Side-chain replacements in a nanobody against a GNAT family acetyltransferase

The target was a GNAT family acetyltransferase from the Bacteroidota/Chlorobiota group.

Target sequence, possibly one domain of the protein: MFEISTDKNKLDVSVIHQFLSQTYWAKGRTVAQVQTTINSCLCFGVYLNNEQIGFARVATDYAVFAYIMDVFILPEYRGKGYSKKLMEAVTTHKTLQECKVWMLKTKDAHGLYKQFGFTDLSHPEKLMEKLL

Starting nanobody, numbered sequentially along the chain: EVQLVESGGGLVQPGGSLRLSCAASGRDLSTGSNAWYRQAPGKGRELVAGINRYGNTVYADSVKGRFTISRDNAKNTLYLQMNSLRPEDTAVYYCVAFGRRRGDSSGGSGIFYAYWGQGTLVTVSS

Co-folded model of the target and the binder:
Amino acid sequence: MFEISTDKNKLDVSVIHQFLSQTYWAKGRTVAQVQTTINSCLCFGVYLNNEQIGFARVATDYAVFAYIMDVFILPEYRGKGYSKKLMEAVTTHKTLQECKVWMLKTKDAHGLYKQFGFTDLSHPEKLMEKLL
Amino acid sequence: EVQLVESGGGLVQPGGSLRLSCAASGRDLSTGSNAWYRQAPGKGRELVAGINRYGNTVYADSVKGRFTISRDNAKNTLYLQMNSLRPEDTAVYYCVAFGRRRGDSSGGSGIFYAYWGQGTLVTVSS
């Protein structure tokens, strides 16, 4: 049985931590940091037969802005359309429908996100970042 | 108040076995995920084994085949059976329970916590 849920009590934090700490964007992330990000975000768990196989979190004020982060499907479950189903759940979630500005970063999944209306920045000169 | 109390640590020879227990109070372990983490001297806390609310498990590669996590919902207790112990398994072992506080509403609105025990020392030494 396939399910996507925002119930944080269903989250398998060990799976999330184990995966994220080894990604290029979250290498070395501690379990304490994972817990903090879960507390601060709307979190989507992806489940197959009650096993967590994927995740996404949205940093959001529920009114204006949504920033999608830490999107993954575990490698052994990729190529089956689950990333698309996850993005459908995220972008259509009722609590996010007031948000007019949606952002994310991706290294190599541009084709997936374009299907949901994401584009290159229209005005990159207006964005600044501080990397530490 | 959520309390997690580990027991079962101690000194053991390489190749030996230990069974760690974590008695929980103030929170029903079956409502969220639980885990054993360990911290060796000079290192960060690392995952050893996890179990979700449905009983599905995950293991660090270094312990697969040797360690088994389990949960007794009736006793509200988490276990770690450790077999074929090696000197590199020497660490303080922590029980962790993840989830919302008792009484928080379901969905995305409650505060999500990680509750940690005090730790129990396992020393594997010849």

All structures and binding outcomes described here were computed predictions, with no measured affinities behind them.

The first variant combined Tyr54→Lys in the nanobody's CDR2 loop with Phe112→Arg in CDR3. Tyr54 had hydrogen-bonded to target Lys10 and rested against Asn50, while Phe112 had nestled among target Lys8, Val13, Gln35, Ile38 and Asn39, its backbone bonded to Asn39. The pair was predicted to weaken binding relative to the starting design, which remained the baseline. No reliable bound arrangement emerged. Placing a charge in the partly hydrophobic site of Phe112 was probably costly, although a lysine near target Lys10 could also have contributed.

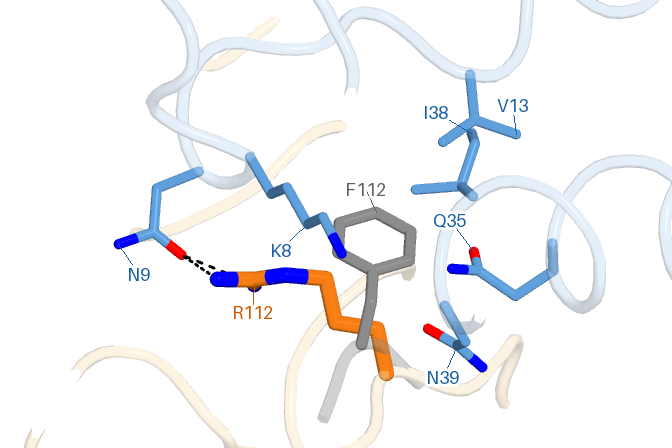
Phe112→Arg, with the old side chain in gray, the new one in orange and target residues, including Val13, Ile38 and Asn39, in blue. These views use one predicted model apiece and draw its polar contacts as dashes; a bond that most other predictions lack is treated as absent in the text.

Gly110→Gln and Tyr113→Asn were made together in CDR3, where the glycine had only grazed target Lys8 and the tyrosine target Gln35. The modelled interaction got much weaker, and the variant could not be placed on the target with confidence. Such light contacts did not explain the loss. One or both residues may have helped shape the loop around Phe112.

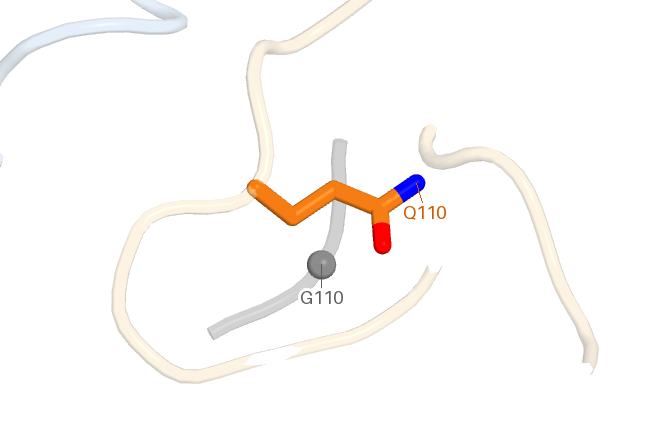
Gly110→Gln, with the variant laid onto the baseline's pose and no target residue close enough to be drawn.

Another CDR3 variant paired Arg100→Lys with Ile111→Arg. Arg100 had lain against target Asn9 and hydrogen-bonded to it through the backbone, and Ile111 had just reached target Asn39. This variant was expected to be a stronger binder and became the baseline. Lys100 kept the backbone bond, and Arg111 now packed against target Asn39. A long, polar side chain may have suited that polar edge better than isoleucine, but neither replacement was tested alone.

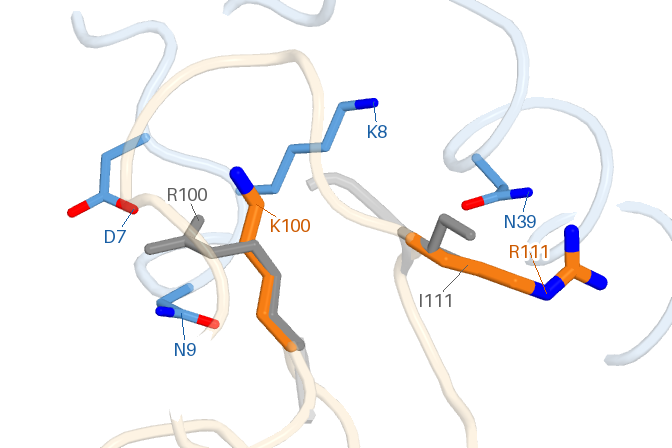
Arg100→Lys and Ile111→Arg, with target Asp7, Lys8, Asn9 and Asn39.

On this new baseline, Phe98→Ala replaced a CDR3 ring that had rested on target Val13 and Val31. It was predicted to weaken binding greatly and was not kept. The complex was no longer well defined, probably because alanine's methyl group was too small to cover the two hydrophobic valines.

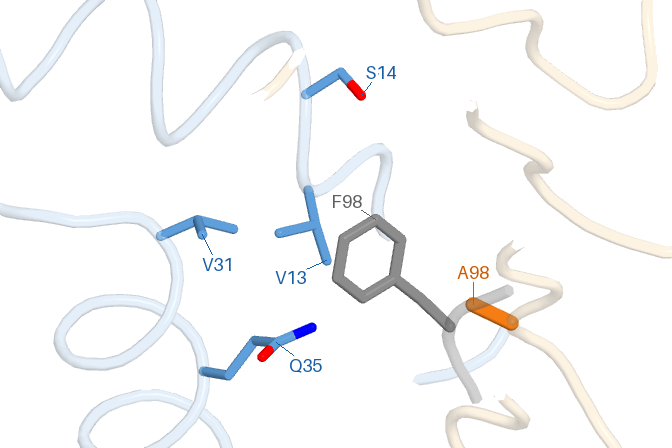
Phe98→Ala, with target Val13, Ser14, Val31 and Gln35.

Ala114→Leu changed a CDR3 residue in light contact with target Gln35. A much weaker binder was expected, and alanine stayed. There was no dependable structure to inspect, but the branched leucine may have lacked room against the target helix. A light contact need not mean that there is space to fill.

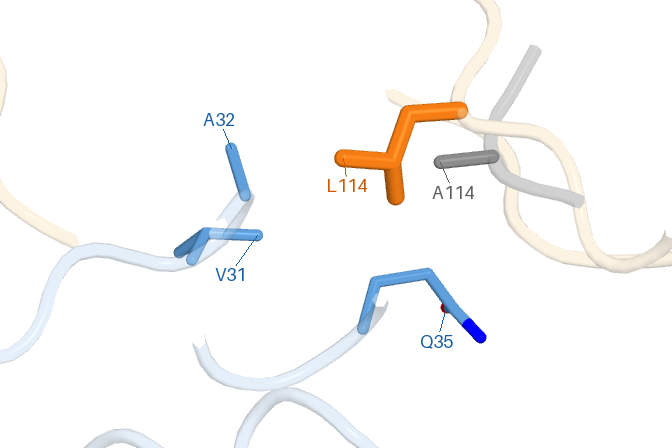
Ala114→Leu, with target Val31, Ala32 and Gln35.

Tyr113→Leu returned to the CDR3 tyrosine that had brushed target Gln35. The modelled interaction became far weaker, leaving the binding geometry uncertain and the baseline unchanged. As with the earlier variant containing Asn113, direct contacts offered little explanation. The aromatic ring may have supported the loop in a way that leucine's hydrophobic bulk could not.

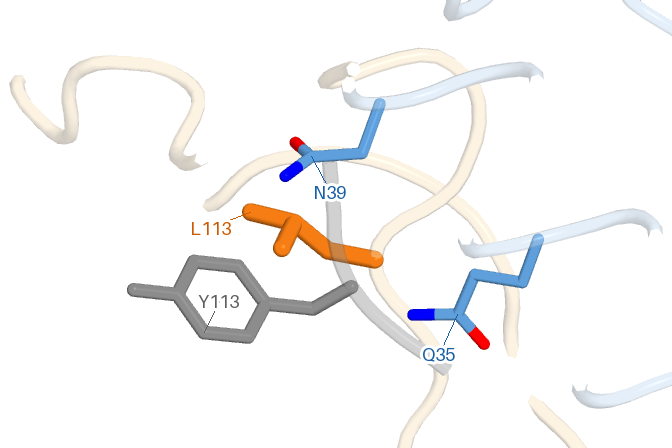
Tyr113→Leu, with the variant laid onto the baseline's pose beside target Gln35 and Asn39.

Next, Ser33→Lys in CDR1 accompanied Ser106→Tyr in CDR3. Ser33 had hydrogen-bonded to the backbone of target Leu11, whereas Ser106 had no consistent partner on the target. Together they were predicted to weaken binding sharply, and neither was retained. No convincing complex formed in the model. A long, charged lysine seemed ill suited to a place where serine approached the target's main chain so closely, though an effect of Tyr106 could not be excluded.

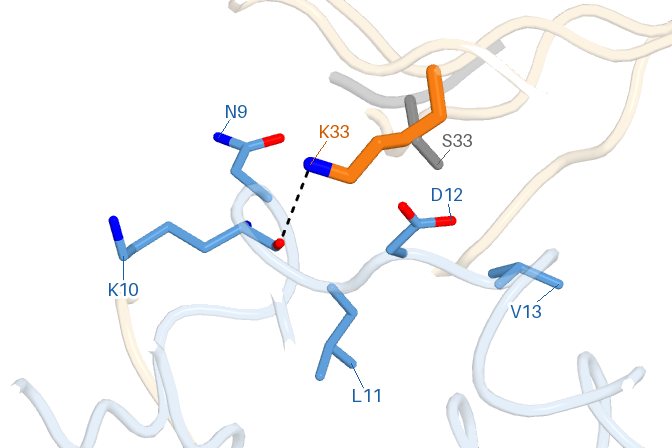
Ser33→Lys, with the target stretch from Asn9 to Val13.

Asn52→Asp in CDR2 was combined with Phe98→Ser. Asn52 had sat against target Asp12 and hydrogen-bonded to the backbone of target Asn50, and Phe98 had covered target Val13 and Val31. The variant was expected to be a far weaker binder and was set aside. Its position on the target was unresolved. Losing the ring might have sufficed, judging by the alanine variant, but Asp52 would also have brought a negative charge next to target Asp12.

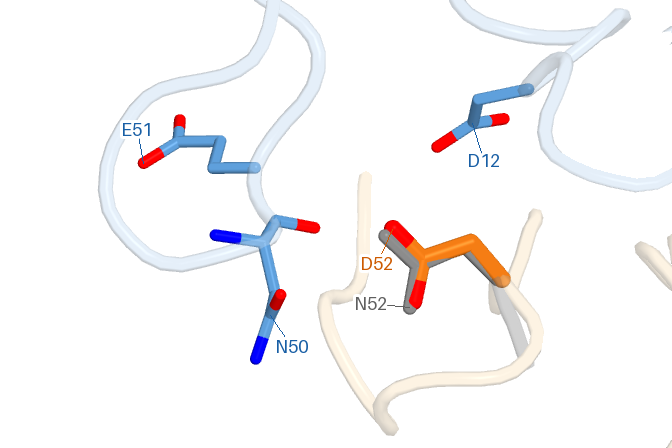
Asn52→Asp, with the variant laid onto the baseline's pose beside target Asp12, Asn50 and Glu51.

The following variant carried Ser33→Tyr and, in CDR2, Tyr59→Trp. Ser33 had bonded to the main chain of target Leu11, and Tyr59 had used its own backbone to bond to target Gln18. Predicted binding fell steeply, so the baseline stood. The new contacts could not be established. Since tryptophan could in principle preserve a backbone bond, crowding at position 33 was the likelier cause, though the two effects were not separated.

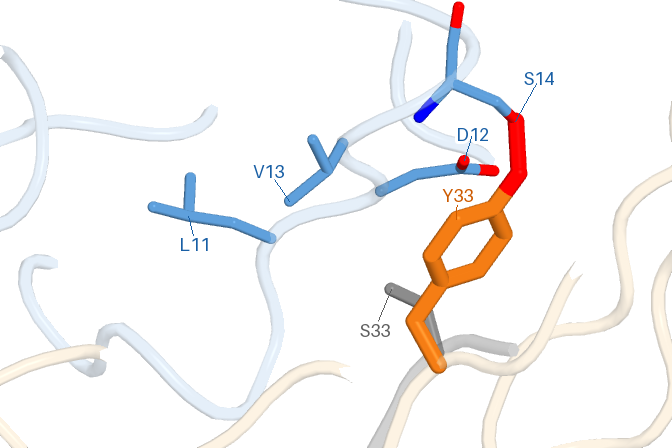
Ser33→Tyr, with target Leu11, Asp12, Val13 and Ser14.

Gly32→Asn and Ala35→Val enlarged two CDR1 residues that had skimmed target Asn9 and Ser14, respectively. The modelled interaction got much weaker, with no trustworthy bound structure, and both replacements were dropped. The original contacts gave no clear reason. Valine may have disturbed the nanobody's own packing, or asparagine may have altered the loop.

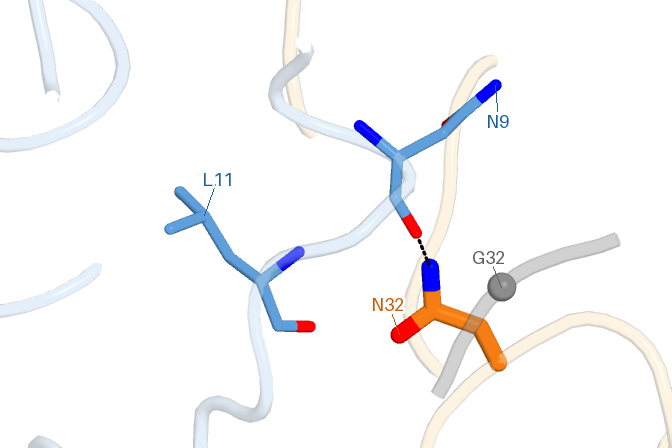
Gly32→Asn, with target Asn9 and Leu11.

Val58→Thr exchanged a methyl group for a hydroxyl in CDR2, where valine had leaned on target Ser14 and Val15. This replacement was predicted to strengthen binding greatly, and it joined Lys100 and Arg111 in the baseline. Thr58 made only light contacts, with target Asp12, Ser14, Val15 and Gln18, which did not account for so large a gain. Plausibly, threonine kept valine's branched shape while better matching these mostly polar neighbours.

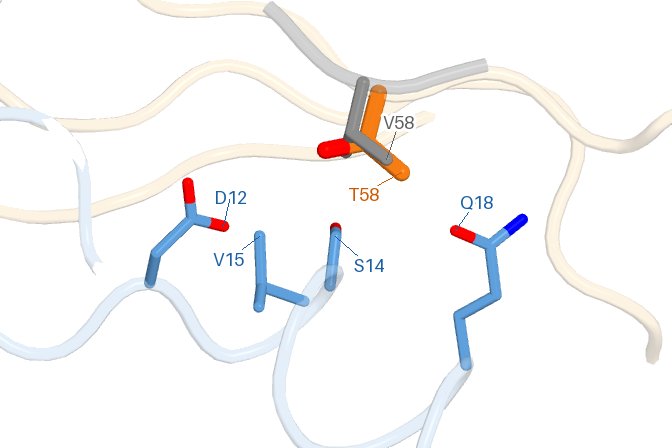
Val58→Thr, with target Asp12, Ser14, Val15 and Gln18.

Gly32→Ser was then tried alone, at the CDR1 glycine that lay just within reach of target Asn9. Predicted binding was essentially unchanged, and the baseline kept its glycine. Serine made fuller contact with Asn9, suggesting that a small side chain fitted here but added little by itself.

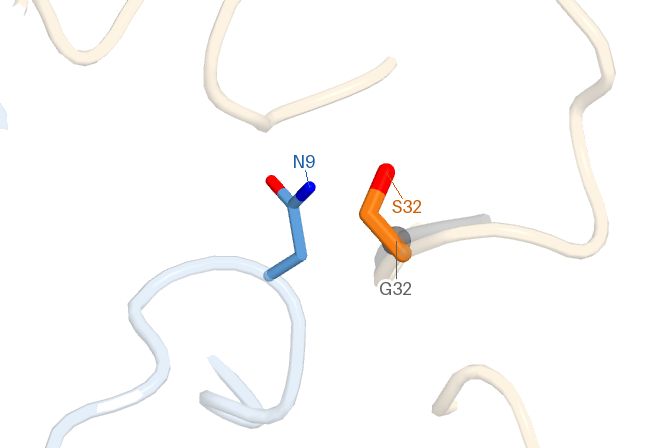
Gly32→Ser, with target Asn9.

Tyr54→Arg was paired with Lys100→Tyr. Tyr54 had hydrogen-bonded to target Lys10 and touched Asn50, while Lys100 in this baseline both lay against target Asn9 and bonded to it through the backbone. The result was expected to be a much weaker binder and was not carried forward. It had no well-defined placement. Like the earlier Lys54, Arg54 might have been repelled by target Lys10, but each had come with a second replacement, and the ring at position 100 could also have fitted poorly.

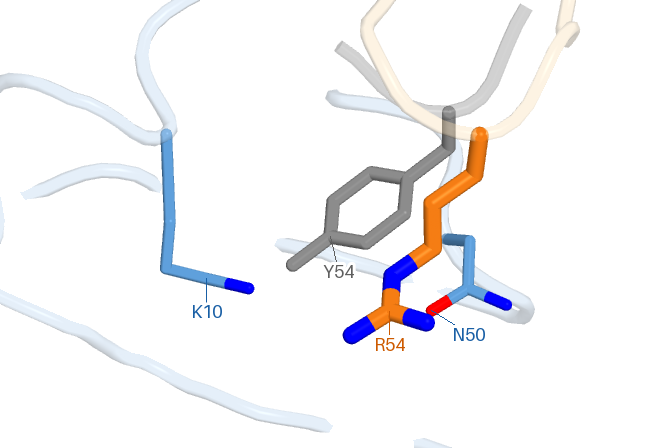
Tyr54→Arg, with target Lys10 and Asn50.

Arg53→Gln replaced a CDR2 residue that had formed a salt bridge with target Asp7 and lain along target Lys10. The modelled interaction got weaker, and arginine was retained. Glutamine preserved the contact with Lys10 but could not form the salt bridge, which pointed to the charge pair as the useful feature.

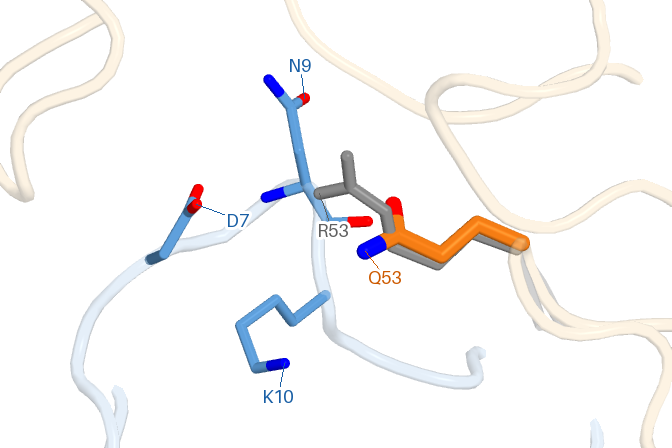
Arg53→Gln, with target Asp7, Asn9 and Lys10.

Tyr54→Leu came with Phe98→Tyr. In the baseline, Tyr54 had engaged target Lys10 and Asn50, and Phe98 had contacted target Val13, Val31 and Gln35. The combination was predicted to weaken binding and was not adopted. Leu54 still touched Asn50 but lost the hydrogen bond to Lys10, and Tyr98 packed against Val13 alone. The salt bridge from nanobody Arg53 to target Asp7 also disappeared. Removing a hydroxyl from a polar site and adding one near a hydrophobic patch could each have contributed.

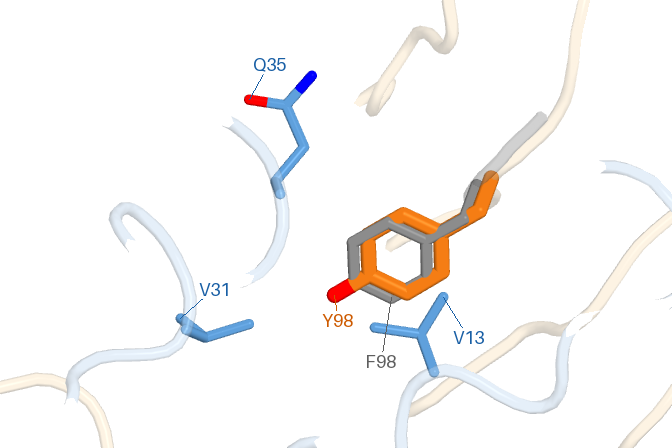
Phe98→Tyr, with target Val13, Val31 and Gln35.

Thr31→Ile and Gly32→Ser changed adjacent CDR1 residues, each of which had lightly touched target Asn9. The modelled interaction got stronger, and both entered the baseline. Ser32 settled against Asn9, while Ile31 still only grazed it. Because serine alone had made no clear difference, the gain appeared to require isoleucine, acting either independently or with serine. Its contacts did not show why, although an effect on loop shape was possible.

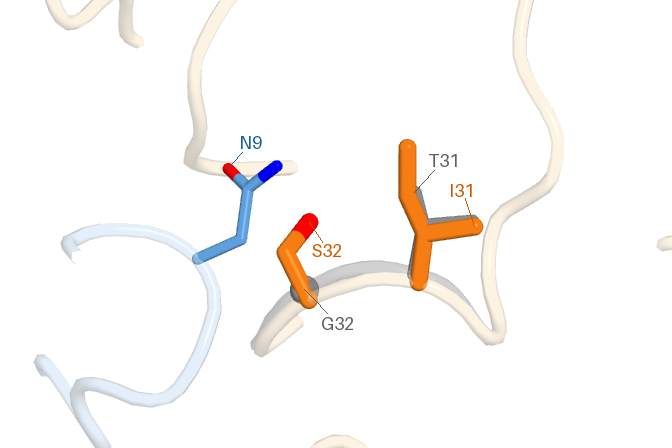
Thr31→Ile and Gly32→Ser, with target Asn9.

Ile31→Gln was then combined with Ser33→Lys. Ile31 had been in marginal contact with target Asn9, and Ser33 now hydrogen-bonded to the backbone of target Leu11 and Val13. A far weaker binder was expected, so the baseline was kept. The model gave no reliable complex. Every variant with a large residue at position 33 had fared this way, consistent with a tight site, although that position was never changed alone.

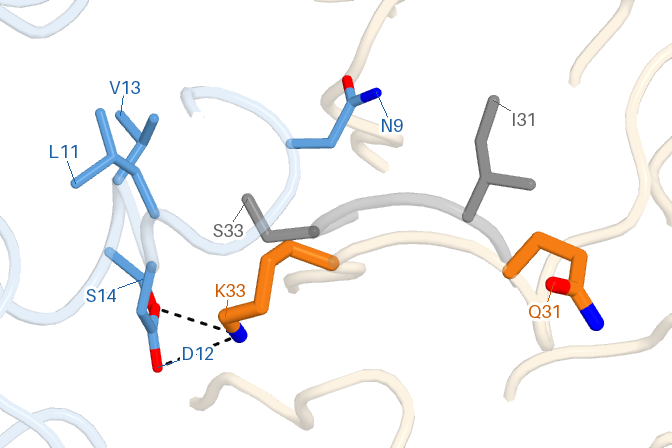
Ile31→Gln and Ser33→Lys, with target Asn9, Leu11, Asp12, Val13 and Ser14.

The best design overall carried Thr31→Ile, Gly32→Ser, Val58→Thr, Arg100→Lys and Ile111→Arg. It was expected to be a much stronger binder than the starting nanobody, and its interface was modelled with confidence.

Final sequence: EVQLVESGGGLVQPGGSLRLSCAASGRDLSISSNAWYRQAPGKGRELVAGINRYGNTTYADSVKGRFTISRDNAKNTLYLQMNSLRPEDTAVYYCVAFGKRRGDSSGGSGRFYAYWGQGTLVTVSS

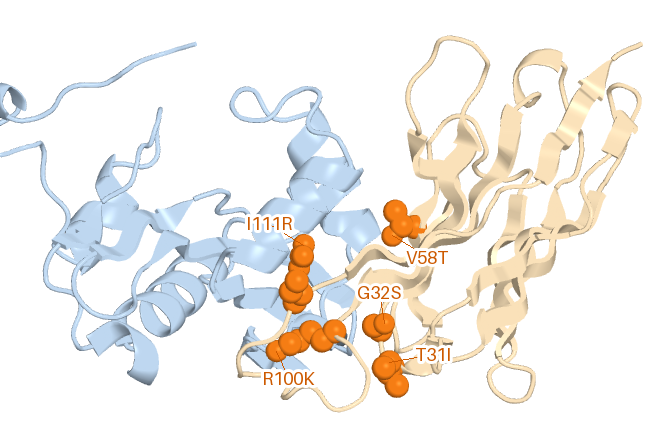
The whole final complex, with the target in pale blue, the nanobody in pale orange and the side chains that differ from the start as orange spheres.

Against this target, the predictions favored aromatic side chains over the hydrophobic surface formed by target Val13, Val31 and Ile38. The evidence was clearest for nanobody Phe98, while Phe112 made broad contacts but was replaced only in a pair. Nearby, the predictions preferred tyrosine at 113 and a small alanine at 114, despite their modest contacts. The nanobody's framework extended the interface through residues that were never varied, with Tyr37 on target His17 and Val31, Trp116 on Val31, and Leu47 on Ser14 and Gln18.

Around this core, the predictions favored closely matched polar groups on the nanobody: a small Ser33 bonding to the target backbone, a positive Arg53 opposite target Asp7, Tyr54 bonding to target Lys10, and neutral Asn52 and the untested Asn56 bonding to the backbone of target Asn50. Threonine at 58 gave the largest predicted gain, with further gains from Lys100 with Arg111 and from Ile31 with Ser32. The predictions argued against removing the rings at 98 or 113, enlarging 114 or neutralizing 53. Less directly, paired replacements argued against bulk at 33, negative charge at 52 and positive charge at 54 or 112.